# Antibody Fv design against an Accumulibacter transcriptional regulator

Target, a transcriptional regulator from Accumulibacter sp.: MNWPSLIQDLIGSGLTQAQIAARVDTGQSHISELYRGGRKQPGWSLGERLISLHRERCGKTEQAAA

Starting Fv, with heavy chain (HC) and light chain (LC) each numbered sequentially: VH: QVQLVQSGAEVKKPGSSVKVSCKASGGTISGSTISWVRQAPGQGLEWMGWIDPDDGVTNYAQKFQGRVIITADESSNTAYMELNSLKSEDTAVYYCAKRAYSSSYLSGKPGTGGLGIWGQGTMVTVSS VL: DIVLTQTPLSLPVSLGDQASISCRSSQSLVYEGGITWFHWYLQKPGQSPKLLIYKVSNRASGVPDRFSGSGSGTDFTLKISRVEAEDLGVYFCSQDHPDEPYTFGAGTKLELK

Co-folded model of the target and the binder:
């Protein structure tokens, strides 16, 4: 999993790191550490919530890119 | 691709308010933030604030705090900007602009950034 | 707020010239993740701004390869290798990391002669 790239996409859609953290029910420092490309991976549950948020967000945007 | 179509030009008196609409077509208003950016005649671009239509969260430039209200209505696929207590200095073209982005994570390509989708602009003239 | 200072504000050119526009940020635009949320826009007379270069050096769709962006940290440059008539207009630099108020440079007018 390329967690920095996933978080980069969320930021690219206009979400602040605080908004990402709130949406996935975690601390902002966890989002910051994942985004920096630190070696830490999220726990399984946080990882699933991040993937779900990304799918929801990117699904809306990519439907318009025809 | 998403297109943003704004409401028509307005002439207002000082002290009144204006509400400009920005309707998305060919796609959804959701999925990335909408910014409002204005440009006084012959001048540069000035960011006023953004809204995330997904949760209604806003962020306003300090200069406009207390005078600007940005809203979005997903059911009508439209964002709005209301500017209160108008002054002659508020005479400008008002643009809505959406972050156009593509997933780097899914595609493997560099994701886009920036305000990639702009409305046509709405001239607001404030004069007595 | 992050201040972006463009130079020059006016850039007279002949068609076929190379053009170079600078933008300097009041603070580093290198954020966590190593991405620099810095972009260039072109506004032609009577039109909305259009995204030209995103994330420092990436050309937006349909932008010819005579346009190139470079830079890092606080200093950024837009170059046009051979100016064509369709390139005339006002160029704005911008930064838009969501954790910051978005800001624009004052603009550089690329004009004939």
């Amino acid at each position: 999993m390329n967690w920095p790239s996933l978080i980069q996409d969320l930021i690219g859609s206009g979400l602040t790191q605080a908004q990402i953290a709130a949406r996935v029910d975690t601390g902002q420092s966890h989002i910051s550490e994942l985004y920096r490309g630190g070696r830490k991976q999220p726990g399984w549950s946080l990882g699933e919530r991040l993937i779900s948020l990304h799918r929801e967000r990117c699904g809306k945007t990519e439907q318009a890119a025809a | 691709q998403v297109q943003l179509v704004q409401s028509g030009a307005e002439v207002k008196k000082p002290g009144s308010s204006v509400k400009v609409s920005c309707k998305a077509s060919g796609g959804t208003i959701s999925g990335s933030t909408i910014s409002w950016v204005r440009q006084a005649p012959g001048q540069g671009l000035e960011w006023m604030g953004w809204i995330d239509p997904d949760d209604g969260v806003t962020n306003y430039a300090q200069k406009f705090q207390g005078r600007v209200i940005i809203t979005a209505d997903e059911s009508s696929n439209t964002a709005y900007m209301e500017l209160n207590s108008l002054k002659s200095e508020d005479t400008a073209v008002y643009y809505c602009a959406k972050r156009a982005y593509s997933s780097s994570y899914l595609s493997g390509k560099p994701g886009t950034g920036g305000l990639g989708i702009w409305g046509q602009g709405t001239m607001v003239t404030v004069s007595s | 707020d992050i201040v972006l200072t463009q130079t020059p504000l006016s850039l007279p050119v002949s068609l076929g010239d190379q053009a170079s526009i600078s933008c300097r940020s009041s603070q580093s635009l290198v954020y966590e993740g190593g991405i620099t949320w810095f972009h260039w826009y072109l506004q032609k007379p009577g039109q909305s701004p259009k995204l030209l270069i995103y994330k420092v050096s990436n050309r937006a769709s349909g932008v010819p390869d005579r346009f190139s962006g470079s830079g890092s940290g606080t200093d950024f440059t837009l170059k046009i290798s051979r100016v064509e008539a369709e390139d005339l207009g006002v160029y704005f630099c911008s930064q838009d990391h969501p954790d910051e108020p978005y800001t624009f440079g004052a603009g550089t007018k690329l004009e004939l002669k």

All structures and binding outcomes here are computed predictions, not measurements.

## LC Trp37Leu

Swapping LC Trp37 for leucine is predicted to weaken binding greatly. This framework tryptophan lies against target Gln8, Ile11 and Gly12 and hydrogen-bonds to target Tyr35. Leucine has neither the broad ring nor the hydrogen-bond donor, which may be why the mutant cannot be placed reliably on the target.

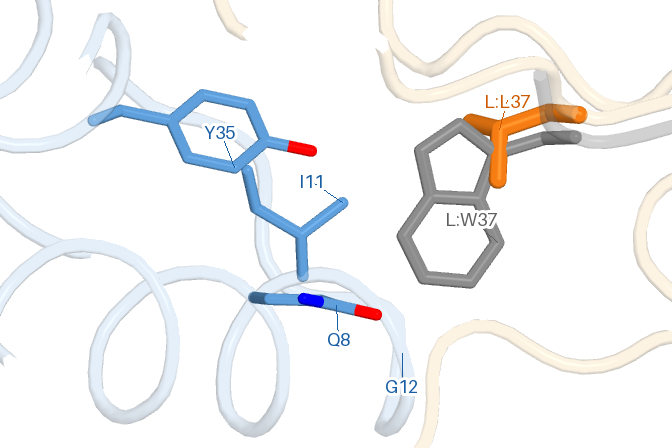
LC Trp37Leu overlaid on the earlier pose, with the old side chain gray, the new one orange, and target Gln8, Ile11, Gly12 and Tyr35 blue. Only one of the repeated predictions is pictured each time, with dashes for its possible hydrogen bonds; a bond that most other predictions lack is treated as absent in the text.

## HC Asp55Trp, Ser102Gly and Gly116Arg

With HC Asp55Trp, Ser102Gly and Gly116Arg, predicted affinity increases, and this mutant becomes the running best. In CDR-H2, position 55 trades a salt bridge with target Arg23 for packing against target Leu15, Arg23, Leu53 and Arg57. Leucines and arginine stems offer a good surface for an aromatic ring. The two CDR-H3 swaps make little or no contact at this stage, but may still contribute to the gain.

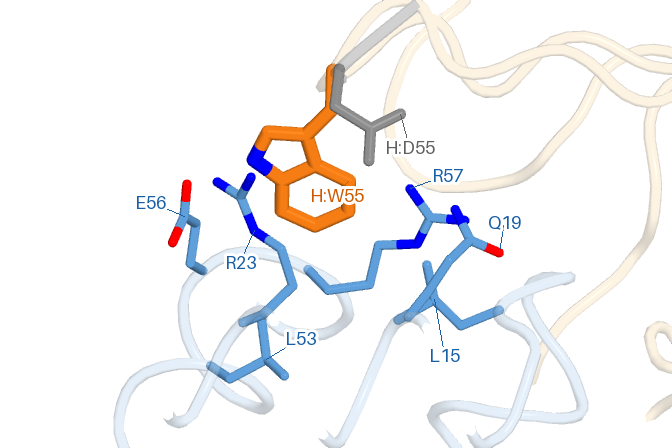
HC Asp55Trp among target Leu15, Arg23, Leu53 and Arg57.

## HC Gly31Asp, Trp50His and Tyr105His

The mutant carrying HC Gly31Asp, Trp50His and Tyr105His is much less likely to bind, by the model. In the running best, the HC Gly31 backbone hydrogen-bonds to target Arg57, HC Trp50 rests on target Thr16, and HC Tyr105 covers the target's N-terminal residues and His54. Smaller, more polar rings may cost packing, but no trustworthy complex emerges to show it.

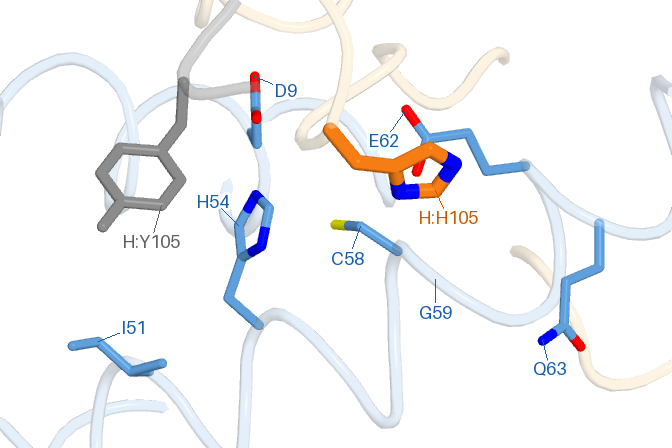
HC Tyr105His overlaid on the earlier pose, near target Asp9, His54 and Cys58.

## HC Leu106Val

HC Leu106Val sharply decreases predicted affinity and leaves the binding mode uncertain. This CDR-H3 leucine has no consistent target contact in the running best, so contacts do not explain the loss. Valine branches close to the backbone and could alter the loop's shape.

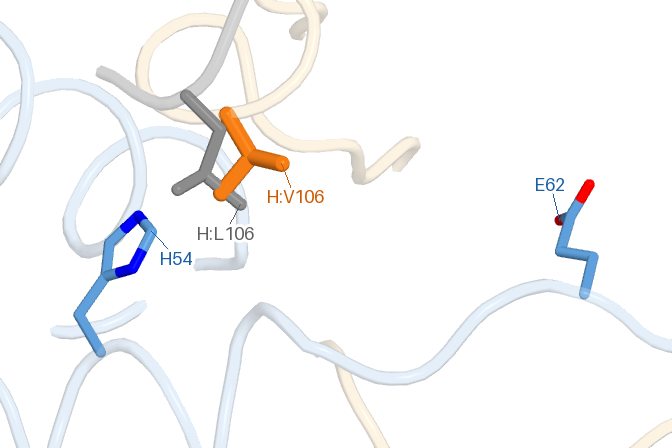
HC Leu106Val near target His54 and Glu62.

## HC Arg99Lys

Lysine in place of HC Arg99 is predicted to weaken binding severely. From CDR-H3, the arginine hydrogen-bonds to the backbone of target Ile11 and Gly12 and lies along target Gly12 to Gly14. Lysine keeps the charge yet gives no dependable pose, suggesting that arginine's flat group of hydrogen-bond donors is what matters.

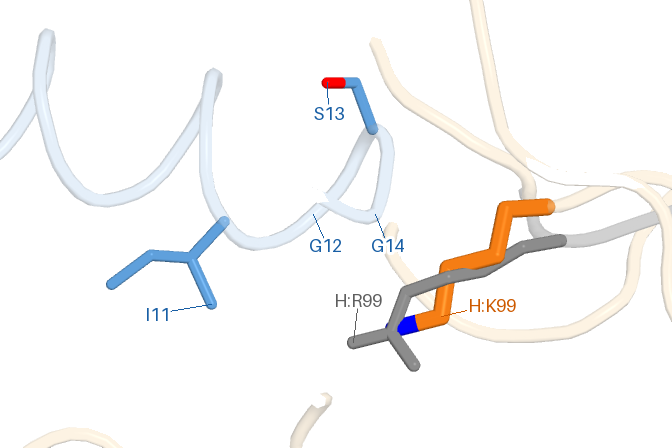
HC Arg99Lys beside target Ile11, Gly12, Ser13 and Gly14.

## LC Trp37His

By the model, LC Trp37His makes the Fv far less likely to bind, and its placement is unresolved. Histidine is aromatic and can donate a hydrogen bond, but may be too small to cover target Gln8, Ile11 and Gly12 while reaching target Tyr35. Like the leucine result, this points to a need for the full indole.

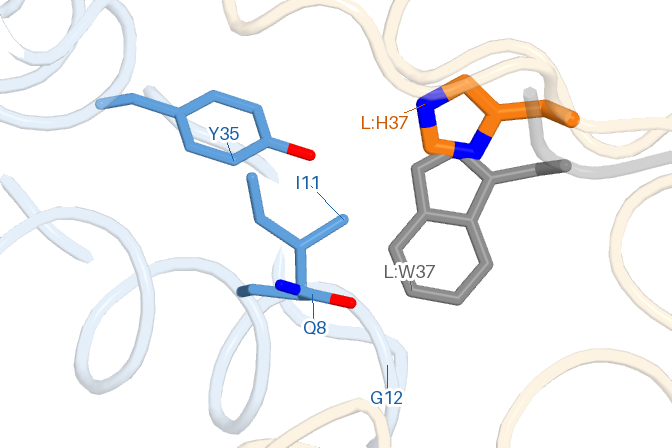
LC Trp37His overlaid on the earlier pose, with target Gln8, Ile11, Gly12 and Tyr35.

## HC Tyr105Asn

Predicted affinity falls steeply with HC Tyr105Asn. The tyrosine contacts target Met1, Asn2, Ser5, Leu6 and His54, and its backbone hydrogen-bonds to target Asp9. Asparagine could in principle keep that bond, so losing the ring is the likelier cause, though the mutant's structure is too uncertain to tell.

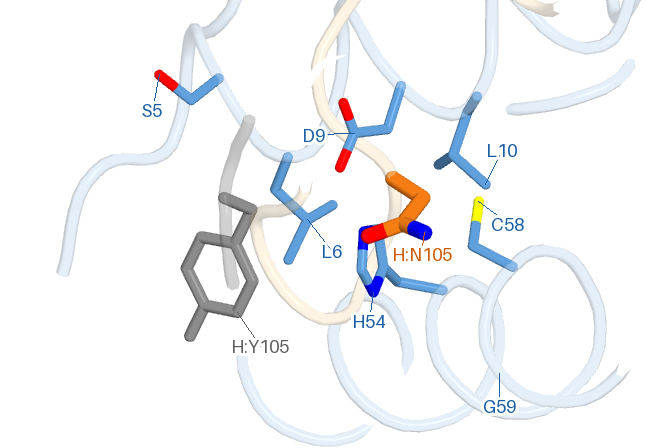
HC Tyr105Asn overlaid on the earlier pose, near target Ser5, Leu6, Asp9 and His54.

## HC Ala100Met

HC Ala100Met leaves predicted affinity about the same and is not kept. Alanine only grazes target Gly12 and Ser13, whereas methionine reaches Gln63 and Ala64 in the target's tail. HC Arg99 meanwhile loses its packing with target Ser13, which may offset any gain.

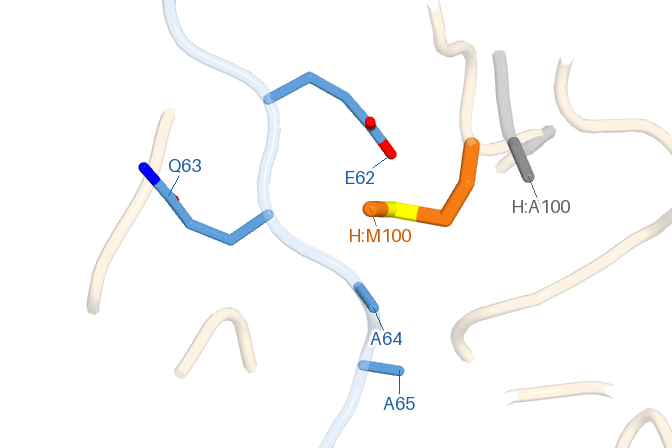
HC Ala100Met beside target Glu62 through Ala65.

## HC Tyr101Asp and Leu106Val, LC Glu32Ser

Combining HC Tyr101Asp and Leu106Val with LC Glu32Ser is predicted to weaken binding greatly, and no credible complex results. Beforehand, HC Tyr101 only skims the target, while LC Glu32 hydrogen-bonds to target Ser32 and Tyr35. HC Leu106Val was damaging alone, so this says little about the other swaps.

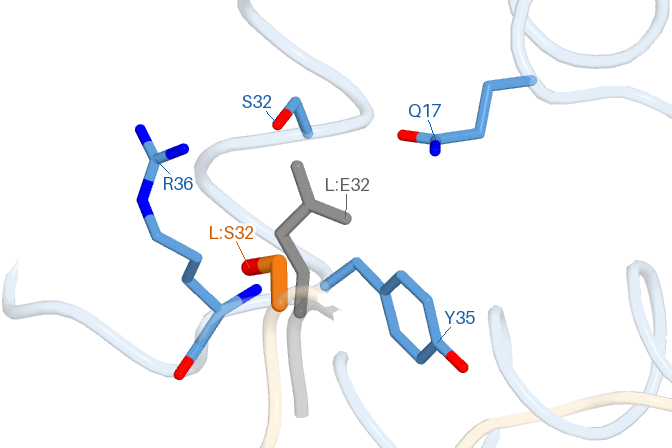
LC Glu32Ser overlaid on the earlier pose, with target Gln17, Ser32, Tyr35 and Arg36.

## HC Gly31Tyr

HC Gly31Tyr is predicted to strengthen binding greatly and joins the running best. This CDR-H1 position keeps its backbone hydrogen bond to target Arg57 and adds packing against target Lys60. An aromatic ring suits lysine's long hydrocarbon stem, so the gain plausibly comes from covering more surface without giving anything up.

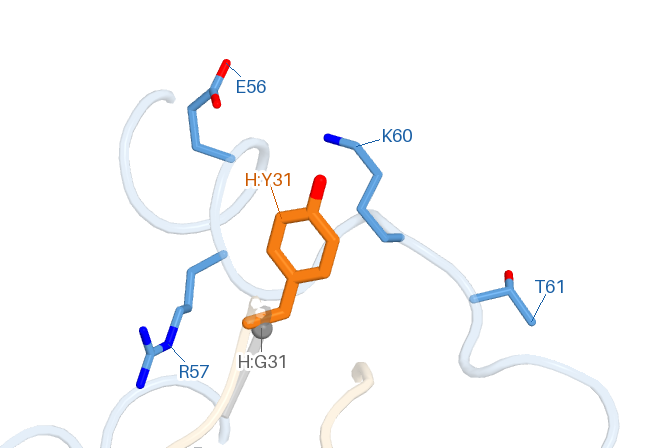
HC Gly31Tyr near target Glu56, Arg57, Lys60 and Thr61.

## LC Glu32Gly

Predicted affinity increases with LC Glu32Gly, which is carried forward. The CDR-L1 glutamate hydrogen-bonds to target Ser32 and leans on target Tyr35 and Arg36, while glycine only brushes the latter pair. However, LC Tyr31 now meets target Tyr35, and LC Trp37 regains a hydrogen bond to it while losing contact with target Gln8. Glycine may let these neighbors settle more favorably.

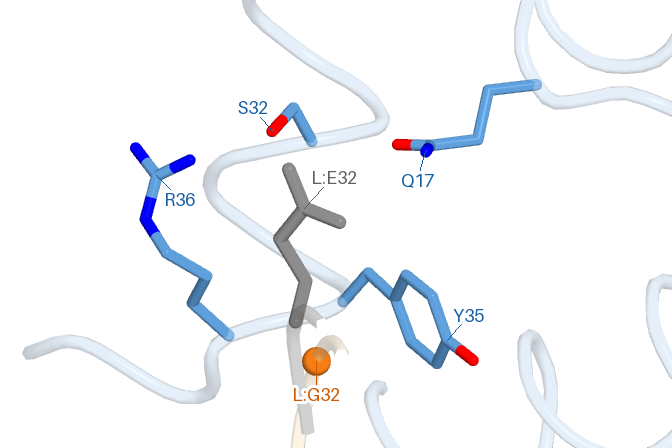
LC Glu32Gly near target Gln17, Ser32, Tyr35 and Arg36.

## HC Asp52Asn, Tyr101Asp and Tyr105Phe

Together, HC Asp52Asn, Tyr101Asp and Tyr105Phe make binding much less likely, by the model. They remove, respectively, the charge that pairs with target Arg57, a ring resting on target Glu62, and the hydroxyl of the ring by the target's N terminus. The mutant has no reliable pose, and any of these losses could be responsible.

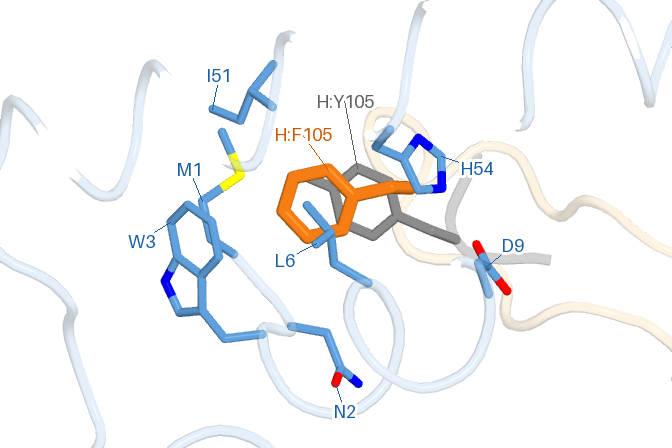
HC Tyr105Phe among target Met1, Asn2, Leu6, Asp9 and His54.

## HC Ala100Gly, LC Ile35Val and Asp96Asn

HC Ala100Gly with LC Ile35Val and Asp96Asn is predicted to strengthen binding, giving a new running best. Locally, little changes: HC Gly100 is still at the edge of contact, LC Val35 keeps the packing against target Gln8, and LC Asn96 stays off the target.

Elsewhere, HC Val2 gains packing with target Gln63 and backbone hydrogen bonds with target Ala64 and Ala66. This hold on the tail may outweigh the hydrogen bonds lost from HC Arg99 to target Ile11 and from HC Ser104 to target Asp9. No single swap can be credited.

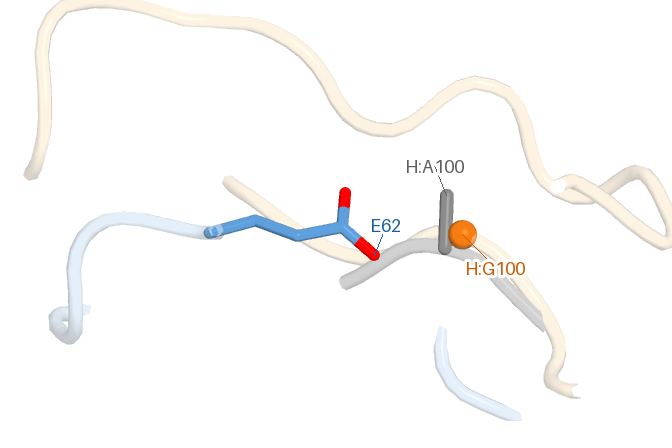
HC Ala100Gly near target Glu62.

## HC Gly100Asn and Gly113Asp, LC Gly33Leu

With HC Gly100Asn and Gly113Asp plus LC Gly33Leu, predicted affinity decreases sharply. LC Gly33 makes backbone hydrogen bonds to target Gln8 and Tyr35, which leucine exchanges for packing against target Pro4, Ser5 and Gln8. Neither new HC side chain finds a firm contact, and the HC N terminus loses part of its hold on the target's tail. One or more of these glycines may allow a loop shape that larger residues disfavor.

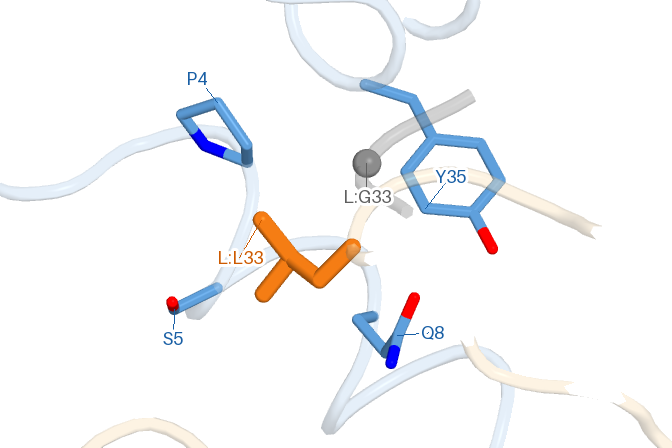
LC Gly33Leu with target Pro4, Ser5, Gln8 and Tyr35.

## HC Gly26Tyr

The HC Gly26Tyr mutant is about as likely to bind as the running best, by the model, and is set aside. Either residue at this CDR-H1 position only grazes target Gln63. HC Val2 loses its backbone bonds to target Ala64 and Ala66 at no clear cost, which casts doubt on their importance.

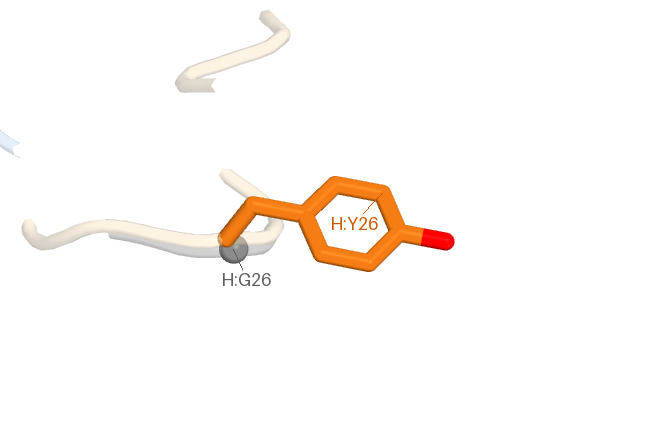
HC Gly26Tyr, with no target residue close enough to draw.

## HC Tyr31Gln and Trp55Asp, LC Gly32Trp

HC Tyr31Gln and Trp55Asp with LC Gly32Trp are predicted to weaken binding substantially. HC Gln31 gives up packing against target Lys60 and hydrogen-bonds to the backbone of target Glu56. HC Asp55 bonds to target Gln19 and Arg23 but leaves target Leu15, Leu53 and Arg57. LC Trp32 adds packing against target Tyr35 and Arg36. The effects cannot be separated, but polar contacts appear to be a poor substitute for the HC rings.

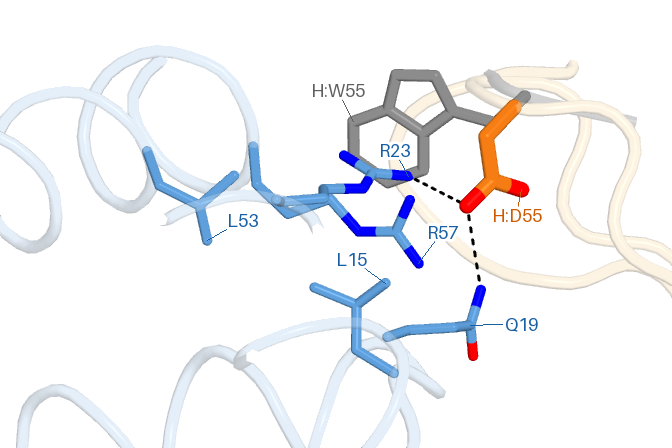
HC Trp55Asp among target Leu15, Gln19, Arg23, Leu53 and Arg57.

## HC Ser32Thr and Gly100Thr, LC Gly32Asp

Introducing HC Ser32Thr and Gly100Thr with LC Gly32Asp brings a large decrease in predicted affinity. HC Thr32 keeps the contact with target Ser13, HC Thr100 makes no lasting contact, and the HC N terminus again loses tail contacts. LC Asp32 gains a salt bridge with target Arg36 and a hydrogen bond to target Ser32, but drops the backbone bond to target Tyr35. These mixed changes do not clearly explain so large a loss.

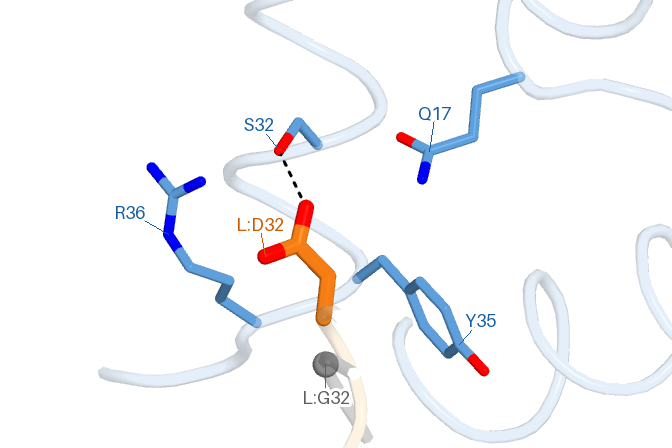
LC Gly32Asp near target Gln17, Ser32, Tyr35 and Arg36.

## HC Gly26Arg

Predicted affinity is essentially unchanged by HC Gly26Arg, so the running best stands. Glycine brushes target Gln63, and arginine finds no stable partner. As with tyrosine here, HC Gln1 and Val2 lose some tail contacts with little apparent effect.

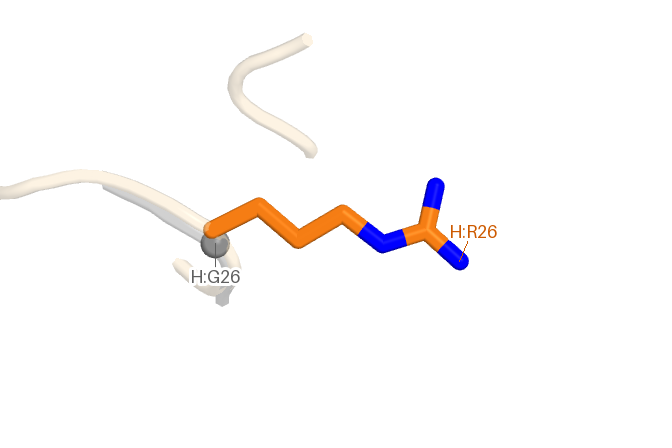
HC Gly26Arg, with no target residue near enough to show.

## The final design

The best design overall carries HC Gly31Tyr, Asp55Trp, Ala100Gly, Ser102Gly and Gly116Arg, with LC Glu32Gly, Ile35Val and Asp96Asn. By the model, it is far more likely to bind than the starting Fv, and its interface is predicted with confidence.

Final sequence: VH: QVQLVQSGAEVKKPGSSVKVSCKASGGTISYSTISWVRQAPGQGLEWMGWIDPDWGVTNYAQKFQGRVIITADESSNTAYMELNSLKSEDTAVYYCAKRGYGSSYLSGKPGTGGLRIWGQGTMVTVSS VL: DIVLTQTPLSLPVSLGDQASISCRSSQSLVYGGGVTWFHWYLQKPGQSPKLLIYKVSNRASGVPDRFSGSGSGTDFTLKISRVEAEDLGVYFCSQNHPDEPYTFGAGTKLELK

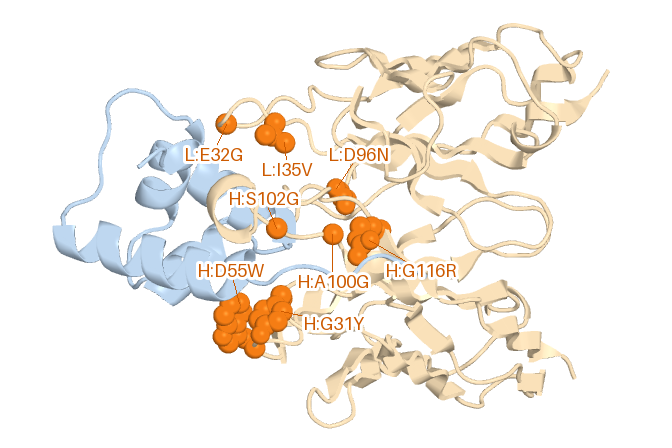
The whole final complex, with the target pale blue, the binder pale orange and side chains that differ from the start as orange spheres.

## What this target wants from a binder

The predictions favor a close fit around the target's Gln8 to Thr16 stretch. Tryptophan at LC 37 and arginine at HC 99 appear to anchor it, since even related residues fare badly. HC Thr33, HC Trp50 and LC Pro98 also line this stretch, though none is tested alone.

Around target Arg57, the predictions favor aromatic rings alongside the salt bridges from HC Asp52 and Asp54. Tyrosine at HC 31, against target Lys60, is the clearest single gain. Tryptophan at HC 55, over target Leu15 and Leu53, is supported only by combined swaps.

In CDR-L1, glycine is favored over glutamate at LC 32, and the backbones of LC Gly32 and Gly33 both bond to target Tyr35. In CDR-H3, the predictions favor keeping HC Tyr105, although its contacts do not persist in the final model, and HC Leu106, which ends up against target His54, Cys58 and Gly59.

The predictions argue against shrinking the anchors or these CDR-H3 residues and, less directly, against trading aromatic packing for polar contacts. Bulk added near the target's tail, at HC 26 or HC 100, brings no predicted benefit.